The binder covered a patch of a Paenibacillus phage neck terminator protein where several strands are flanked by loops. The surface is rich in acidic side chains, with a few arginines and exposed hydrophobic residues among them. The starting minibinder, 78 residues long, laid two helices across it. Nothing was assayed: all structures and effects on binding came from a model.

Target sequence: MIPYVDIRLALVTGLAEQLGVIIVPMNDIGEVPEYPFVTYDFLEPSGERIGFPTVFVEGNELKHVETVIFSVSLQTYAADRAGSVELALRIRDWLMTEGHWQLKDAVGVVVTNIGSIDNRDIQLGDEWERRHGFEVDFRTTNIIIRPIESLEIVNLKGVESIG

Starting binder, the first baseline: HDDADLRRRYRALRRQYRAFIDRIAEALSQQARRASRQSHESKSERRRRRRALLRQIFQAESQAFQRFMQAKAELRHQ

The two are predicted to dock like this:
């Protein structure tokens, strides 16, 4: 099982510690924070699988191991354009450096791509929302374990390819 | 080549995603302008209305992001 809750916590805690701002989910924001703040949005926990699982027996367990890719959309919000871009650059720098190692060590998640930072200003009525955003791709390993309980063990070797 | 074609399709999907968000933001901006003209809102009322519009935009952006990434994943499986 992909530890979605643990991954989310590691990312949000790391961002909050690095930036000193409020980090909230875009899809369930509740009250909109005061500037500056950051929103995050995860893809569905199922993610994108790469290839077929590797299946093997280790001890009394049947293990399926697969690579999963998922993405997070990050957006920064500030009172002016310079503030929103600076916040986005700080996130990008963290993900490329200390954040990269922190996520790998804490939750086994590897940053594989950091998208271009784009201006995402929108006008609502007579006022502007100053924002920047980008997408980050991650890779992780999903391990699915089933106990093997007797001589009724079926040879459920994983399909490494479908031919 | 498959890689060059895939990258081109990803760029097209990204453009569609951005255009969709821009259209929603434009529609909500028009709604906000109408509301402002029809009433002389206090600062508090204007802030509440603006926050409600922002939540609508966030919901639309999240849905568009999910669709974009799902379409991207489907292209990889071809």
């Amino acid at each position: 099982m992909i530890p979605y809750v643990d991954i989310r916590l590691a990312l949000v805690t790391g961002l909050a510690e690095q930036l000193g701002v409020i980090i909230v989910p875009m899809n369930d924001i509740g009250e909109v924070p005061e500037y500056p703040f950051v929103t995050y949005d995860f893809l569905e926990p199922s993610g994108e699988r790469i290839g077929f699982p590797t299946v093997f027996v280790e001890g009394n367990e049947l293990k399926h191991v697969e690579t999963v890719i998922f993405s997070v959309s990050l957006q920064t919000y500030a009172a002016d354009r310079a503030g929103s871009v600076e916040l986005a650059l700080r996130i990008r720098d963290w993900l490329m450096t200390e954040g990269h190692w922190q996520l790998k060590d804490a939750v086994g998640v590897v940053v594989t791509n950091i998208g271009s930072i784009d201006n995402r200003d929108i006008q609502l009525g007579d006022e502007w929302e100053r924002r920047h955003g980008f997408e980050v791709d991650f890779r992780t390993t999903n391990i699915i374990i089933r106990p093997i309980e007797s001589l009724e063990i079926v040879n459920l070797k994983g399909v490494e390819s479908i031919g | 080549h498959d890689d060059a074609d895939l990258r081109r399709r990803y760029r097209a999907l990204r453009r569609q995603y951005r255009a969709f968000i821009d259209r929603i933001a434009e529609a909500l901006s028009q709604q906000a302008r109408r509301a402002s003209r029809q009433s002389h809102e206090s600062k508090s009322e204007r802030r509440r209305r603006r926050r409600a519009l922002l939540r609508q935009i966030f919901q639309a952006e999240s849905q568009a992001f999910q669709r974009f990434m799902q379409a991207k994943a489907e292209l990889r499986h071809q």

The first mutant changed E to K at position 61, in helix 2, where the glutamate lay against target M26 and formed a salt bridge with target R131. This was predicted to weaken binding greatly, and the model could not place the mutant reliably. Reversing the charge probably turned attraction to R131 into repulsion.

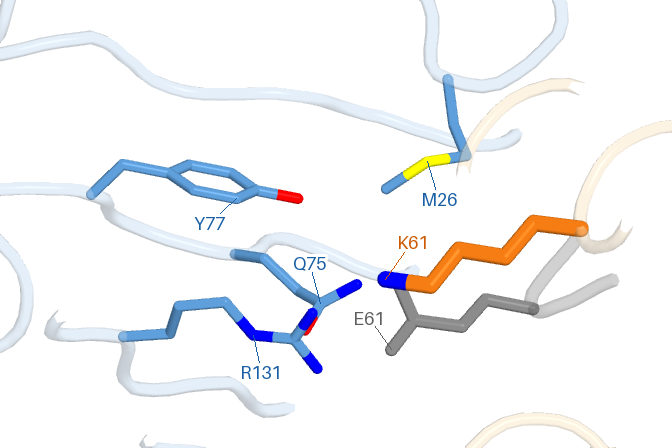
E to K at position 61 near target M26, Q75, Y77 and R131, with the old side chain gray, the new one orange and target residues blue. In every panel, a dashed line is a polar contact in that particular model; only those that persist from model to model count as bonds in the text.

Next came L to K at position 54, I to V at position 57 and Q to R at position 66, all in helix 2. Binder L54 had rested on target V32, L124 and E129, and I57 on target I122 and L124. Binder Q66 had touched target L43 and hydrogen-bonded to the backbone of F42 and E44. The calculation strongly disfavored the combination. It gave no dependable binding geometry, and no single mutation could be blamed.

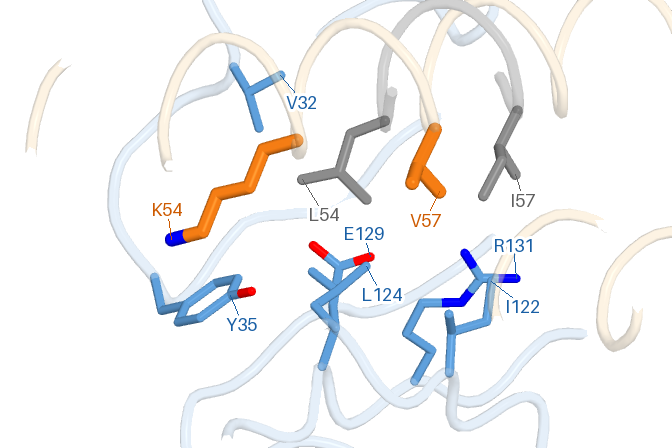
L to K at position 54 and I to V at position 57, with target V32, I122, L124 and E129.

L to G at position 28 removed a helix 1 side chain that had no consistent contact with the target. The modelled interaction got stronger, and this mutant became the baseline. The glycine only grazed target L124, but binder Y17 gained a hydrogen bond to target E135 and I21 settled against target R120, while binder R33 and R46 lost their contacts. Removing bulk may have let helix 1 seat differently.

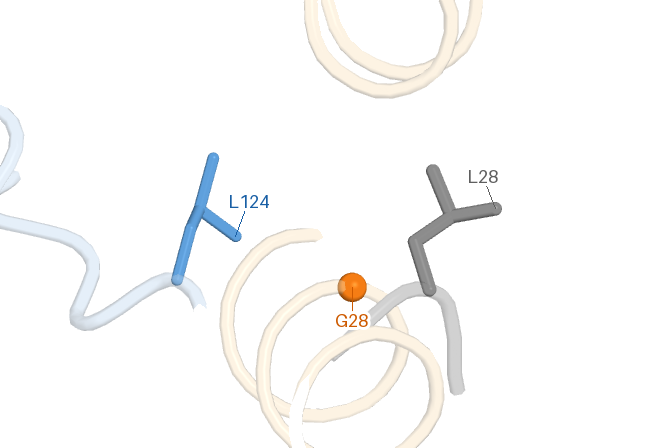
L to G at position 28, with target L124.

F to L at position 65 altered a helix 2 ring that spread over target strand residues D41, F42, S71, V72, S73 and E135. The mutation was predicted to be highly deleterious. The leucine reached only target L43, and binder R14 and Y17 lost their hold on target E135. A broad, flat ring probably covers this stretch of sheet as a smaller, branched side chain cannot.

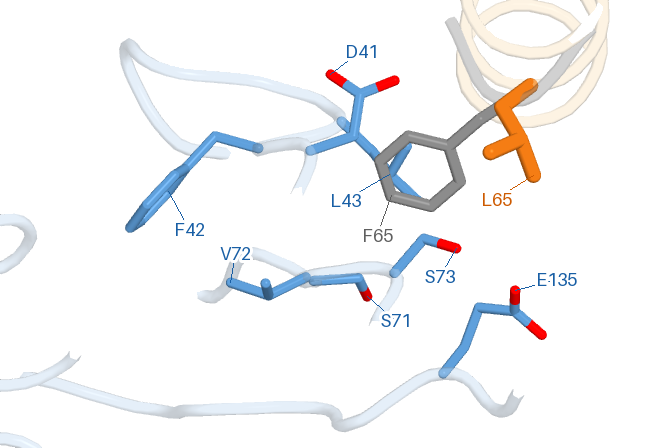
F to L at position 65, with target D41, F42, L43, S71, V72, S73 and E135.

The following mutant combined R to K at position 14, L to M at position 53 and A to L at position 73. Binder R14 had formed a salt bridge with target E135, while L53 and A73 had only brushed target L124 and E48, respectively. Predicted binding weakened. M53 stayed marginal and L73 leaned on E48, but K14 lost the salt bridge. The shorter reach of lysine was a plausible cause, though it was not tested alone.

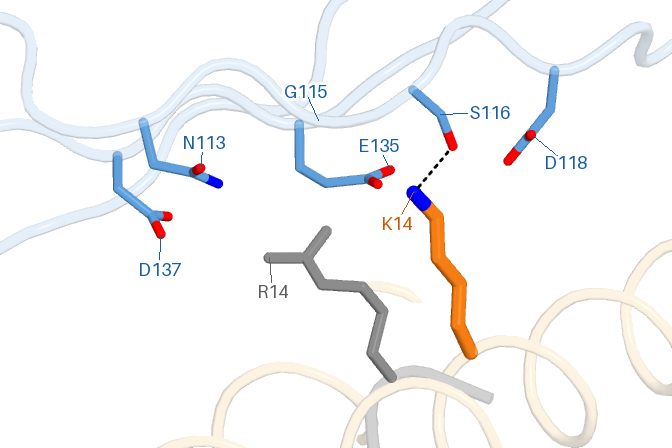
R to K at position 14, with target G115, S116, D118 and E135.

A to S at position 32 added a hydroxyl where a helix 1 methyl group sat against target L124. The modelled interaction got much weaker, with no trustworthy placement of the binder. A polar group may be poorly tolerated against that leucine, and serine is also less favorable in a helix.

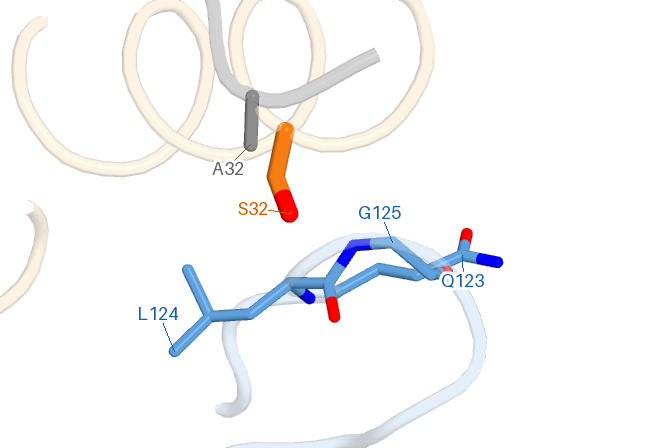
A to S at position 32, with target Q123, L124 and G125.

R to K at position 14 and A to L at position 73 were then joined by Q to E at position 66. Besides binder R14's bridge to target E135 and A73's slight contact with target E48, this involved Q66's hydrogen bonds to target D41 and the backbone of F42 and E44. The mutant was strongly disfavored by the calculation. K14 bonded to target S116 instead, and L73 again met E48. E66 kept its contact with target L43 but lost the hydrogen bonds. Glutamate lacks the amide donor and brings negative charge near D41, which may explain why this mutant fared worse than the one with M53.

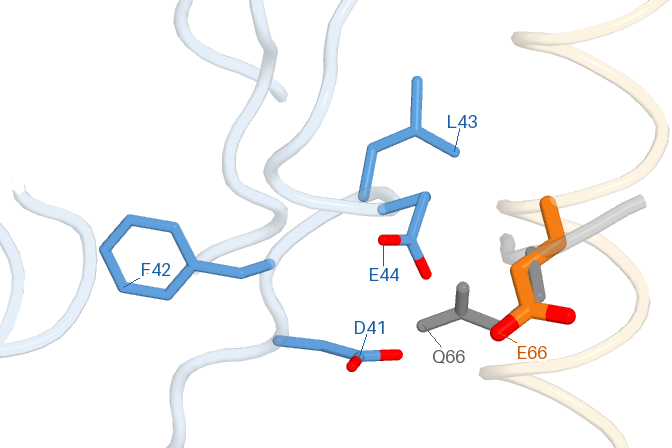
Q to E at position 66, with target D41, F42, L43 and E44.

A to L at position 25 enlarged a helix 1 residue that touched target I122. This was predicted to strengthen binding, and it was carried into the baseline. The leucine contacted both I122 and target R120, probably covering nonpolar surface that alanine left open. In helix 2, binder I57 lost contact with I122, and R50 traded its bridge to target E129 for a hydrogen bond to target Y35.

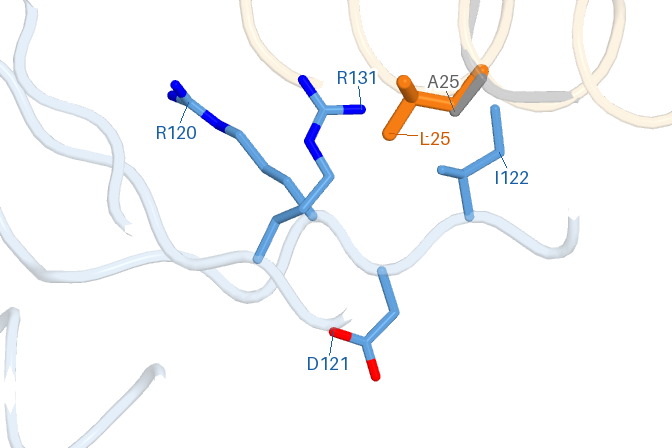
A to L at position 25, with target R120, D121, I122 and R131.

Another mutant carried A to M at position 32, E to K at position 61 and A to G at position 73. The binder's alanines had rested on target L124 and E48, respectively, and E61 had paired with target Q75 and R131. The predicted effect was severely deleterious. The binder adopted a different pose, in which M32 and G73 made no lasting contact and K61 turned to target N27 and D41. Lysine again seemed unsuited to the site beside R131, though the other mutations may have contributed.

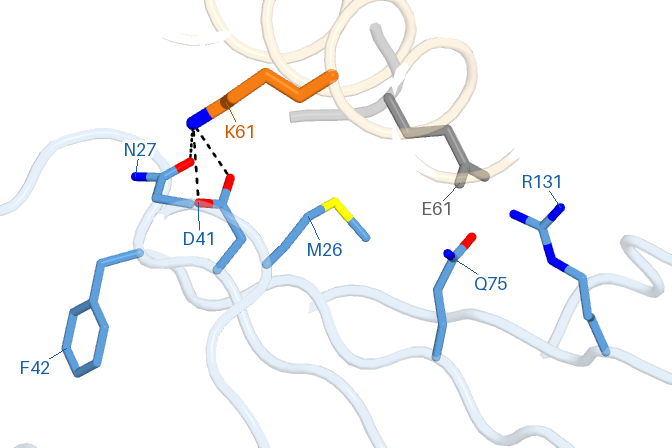
E to K at position 61, with target M26, N27, D41, Q75 and R131.

E to D at position 61 kept the charge but shortened the side chain that bonded to target Q75 and R131. The calculation disfavored it by a wide margin. Yet aspartate retained both bonds and also touched target M26. Binder R18 lost a hydrogen bond to target S116 and S62 lost contact with target N27, but the contacts did not clearly account for so large a drop.

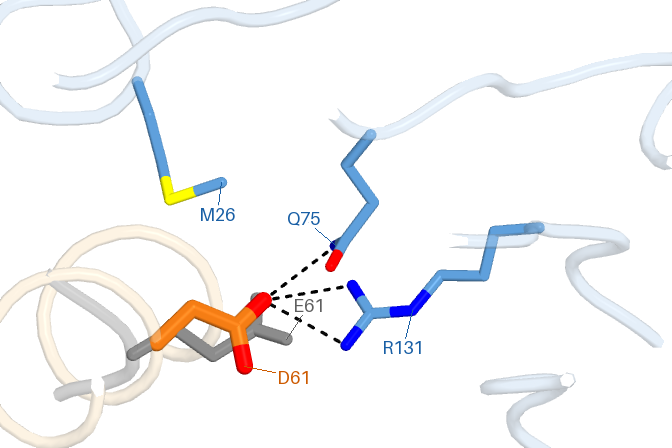
E to D at position 61, with target M26, Q75 and R131.

R to Q at position 76 neutralized a residue near the end of helix 2 that had formed a salt bridge with target E48. Binding was predicted to weaken sharply, and the model found no convincing arrangement of the complex. That charge pair may have held down the end of the helix.

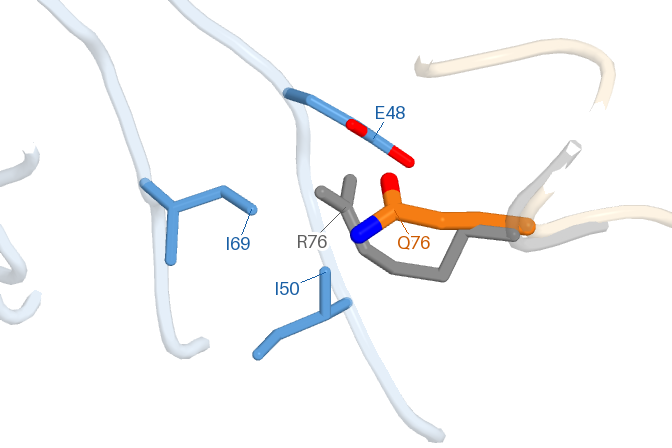
R to Q at position 76, laid onto the baseline's pose, with target E48, I50 and I69.

Helix 2 then received L to K at position 54, F to I at position 58 and M to G at position 69. Binder L54 had lain against target L124 and E129, F58 against target M26, I29 and Y77, and M69 against target L43 and S71. Together the mutations were predicted to be beneficial, and all three entered the baseline. K54 touched target V32 and L124, hydrogen-bonded to Y35 and formed a salt bridge with E127. I58 kept the phenylalanine's partners, while G69 hardly reached L43. Lysine plausibly suited a site with a hydrophobic base and an acidic rim. However, it had also appeared in an earlier disfavored mutant, and the gain could not be assigned to any one mutation.

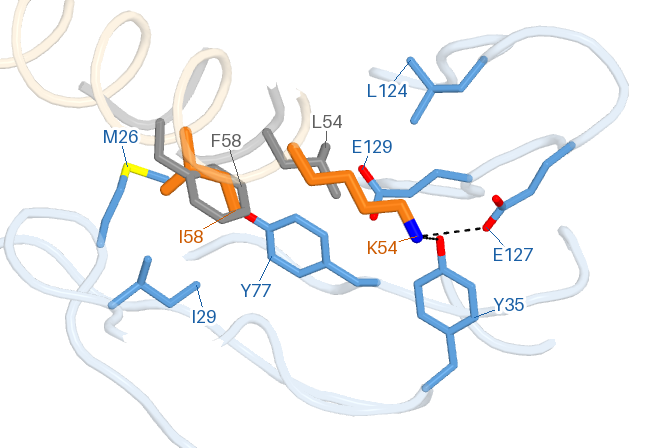
L to K at position 54 and F to I at position 58, with target M26, I29, Y35, Y77, L124 and E127.

S to K at position 36 changed a helix 1 residue that skimmed target G125. It was predicted to be neutral and was not kept. The lysine came near target D126 without forming a salt bridge, probably too far out on the edge to matter.

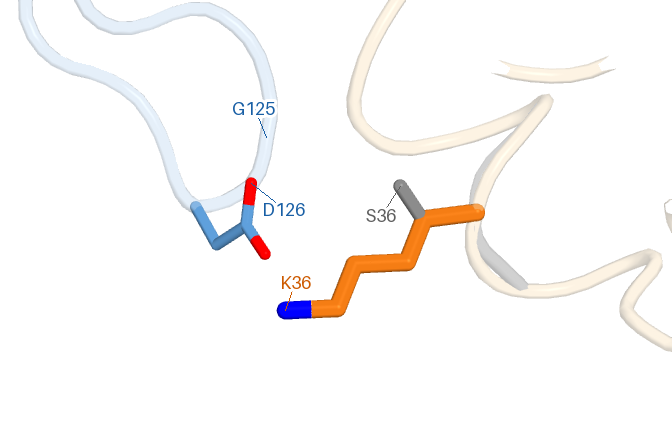
S to K at position 36, with target G125 and D126.

R to A at position 33, E to D at position 61 and F to L at position 65 were tried together. Binder R33 had no regular partner, E61 bonded to target Q75 and R131, and F65 covered the target strands around S71 to S73. The modelled interaction became far weaker. A33 stayed clear of the target, and D61 kept the bonds. L65 touched only target M26, L43 and S73, while binder Y17 and I21 lost their contacts. The resemblance to the lone L65 mutant suggested, without proving, that the missing ring was responsible.

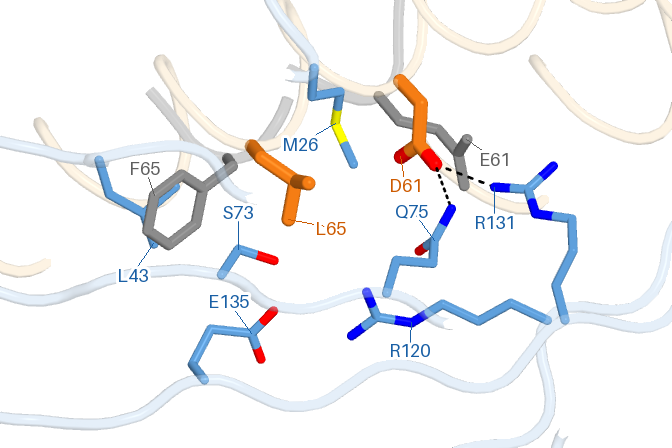
F to L at position 65 and E to D at position 61, with target M26, L43, S73, Q75 and R131.

A to Q at position 73 lengthened a residue at the fringe of target E48. Predicted binding was essentially unchanged, so the baseline stood. The glutamine lay against E48 without a hydrogen bond, an exposed contact that probably added little.

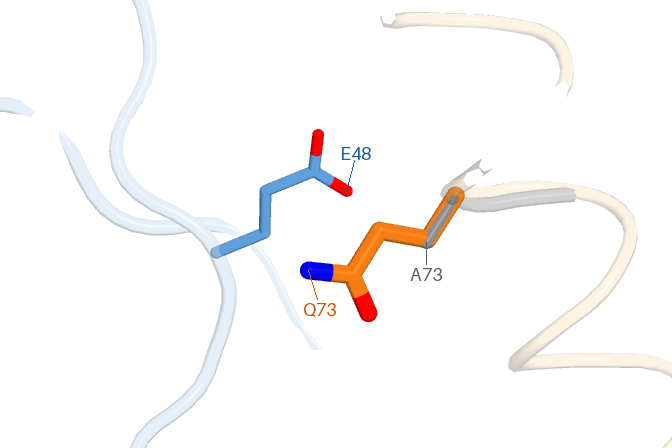
A to Q at position 73, with target E48.

E to D at position 61 was tested alone on the current baseline, where the glutamate still engaged target Q75 and R131. This time the calculation neither favored nor disfavored it, and it was not adopted. Aspartate again preserved both bonds. Its cost apparently depended on the surrounding sequence, in a way the contacts did not explain.

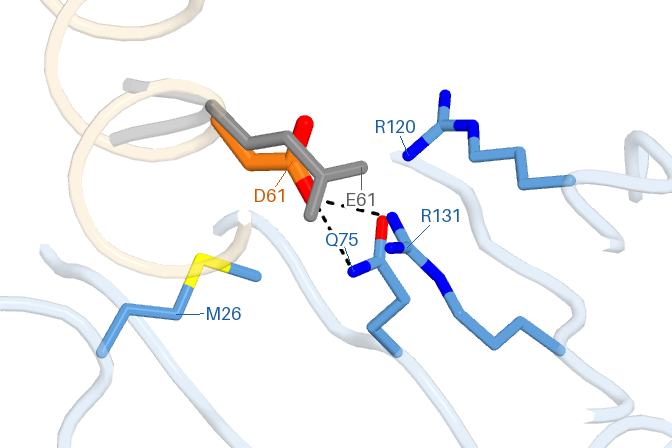
E to D at position 61, with target M26, Q75, R120 and R131.

A further mutant combined E to D at position 61, F to L at position 65 and K to L at position 72. Binder E61 had bonded to target Q75 and R131, F65 had covered the strands, and K72 had formed a salt bridge with target D137. The set was predicted to weaken binding drastically and yielded no reliable pose. Since D61 alone was neutral on this baseline, losing the ring, the D137 bridge or both was the likelier cause.

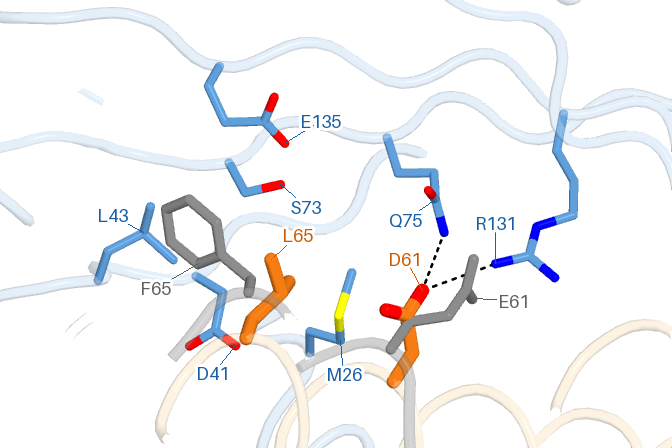
F to L at position 65 and E to D at position 61, with target M26, D41, L43, S73, Q75 and R131.

The best design overall carried A to L at position 25, L to G at position 28, L to K at position 54, F to I at position 58 and M to G at position 69. It was predicted to bind far better than the start, with a confidently modelled interface.

Final sequence: HDDADLRRRYRALRRQYRAFIDRILEAGSQQARRASRQSHESKSERRRRRRALKRQIIQAESQAFQRFGQAKAELRHQ

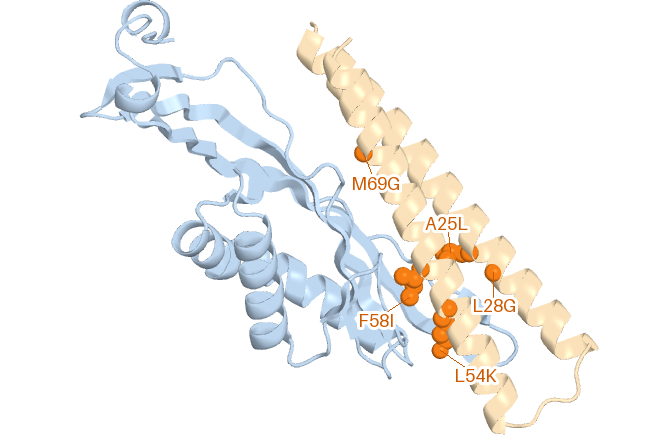
The final complex, with the target pale blue, the binder pale orange and side chains that differ from the start as orange spheres.

The predictions favored a binder with an aromatic ring at position 65 over the target strands and an acid at position 61 facing target Q75 and R131, with glutamate the safer choice. They favored leucine at 25 against target R120 and I122, alanine at 32 against target L124, and glycine over leucine at 28. Mutants with several changes also supported a hydrophobic residue at 58 by target M26, I29 and Y77, and an amide at 66 by target D41 and the neighboring backbone. Positive side chains met the target's acids, most clearly binder R76 with E48 and, less certainly, R14 with E135, K54 with E127 and K72 with D137. The changes at peripheral positions 36 and 73 offered no predicted gain. The calculations argued against lysine at 61, leucine at 65, serine at 32 and giving up the charge at 76.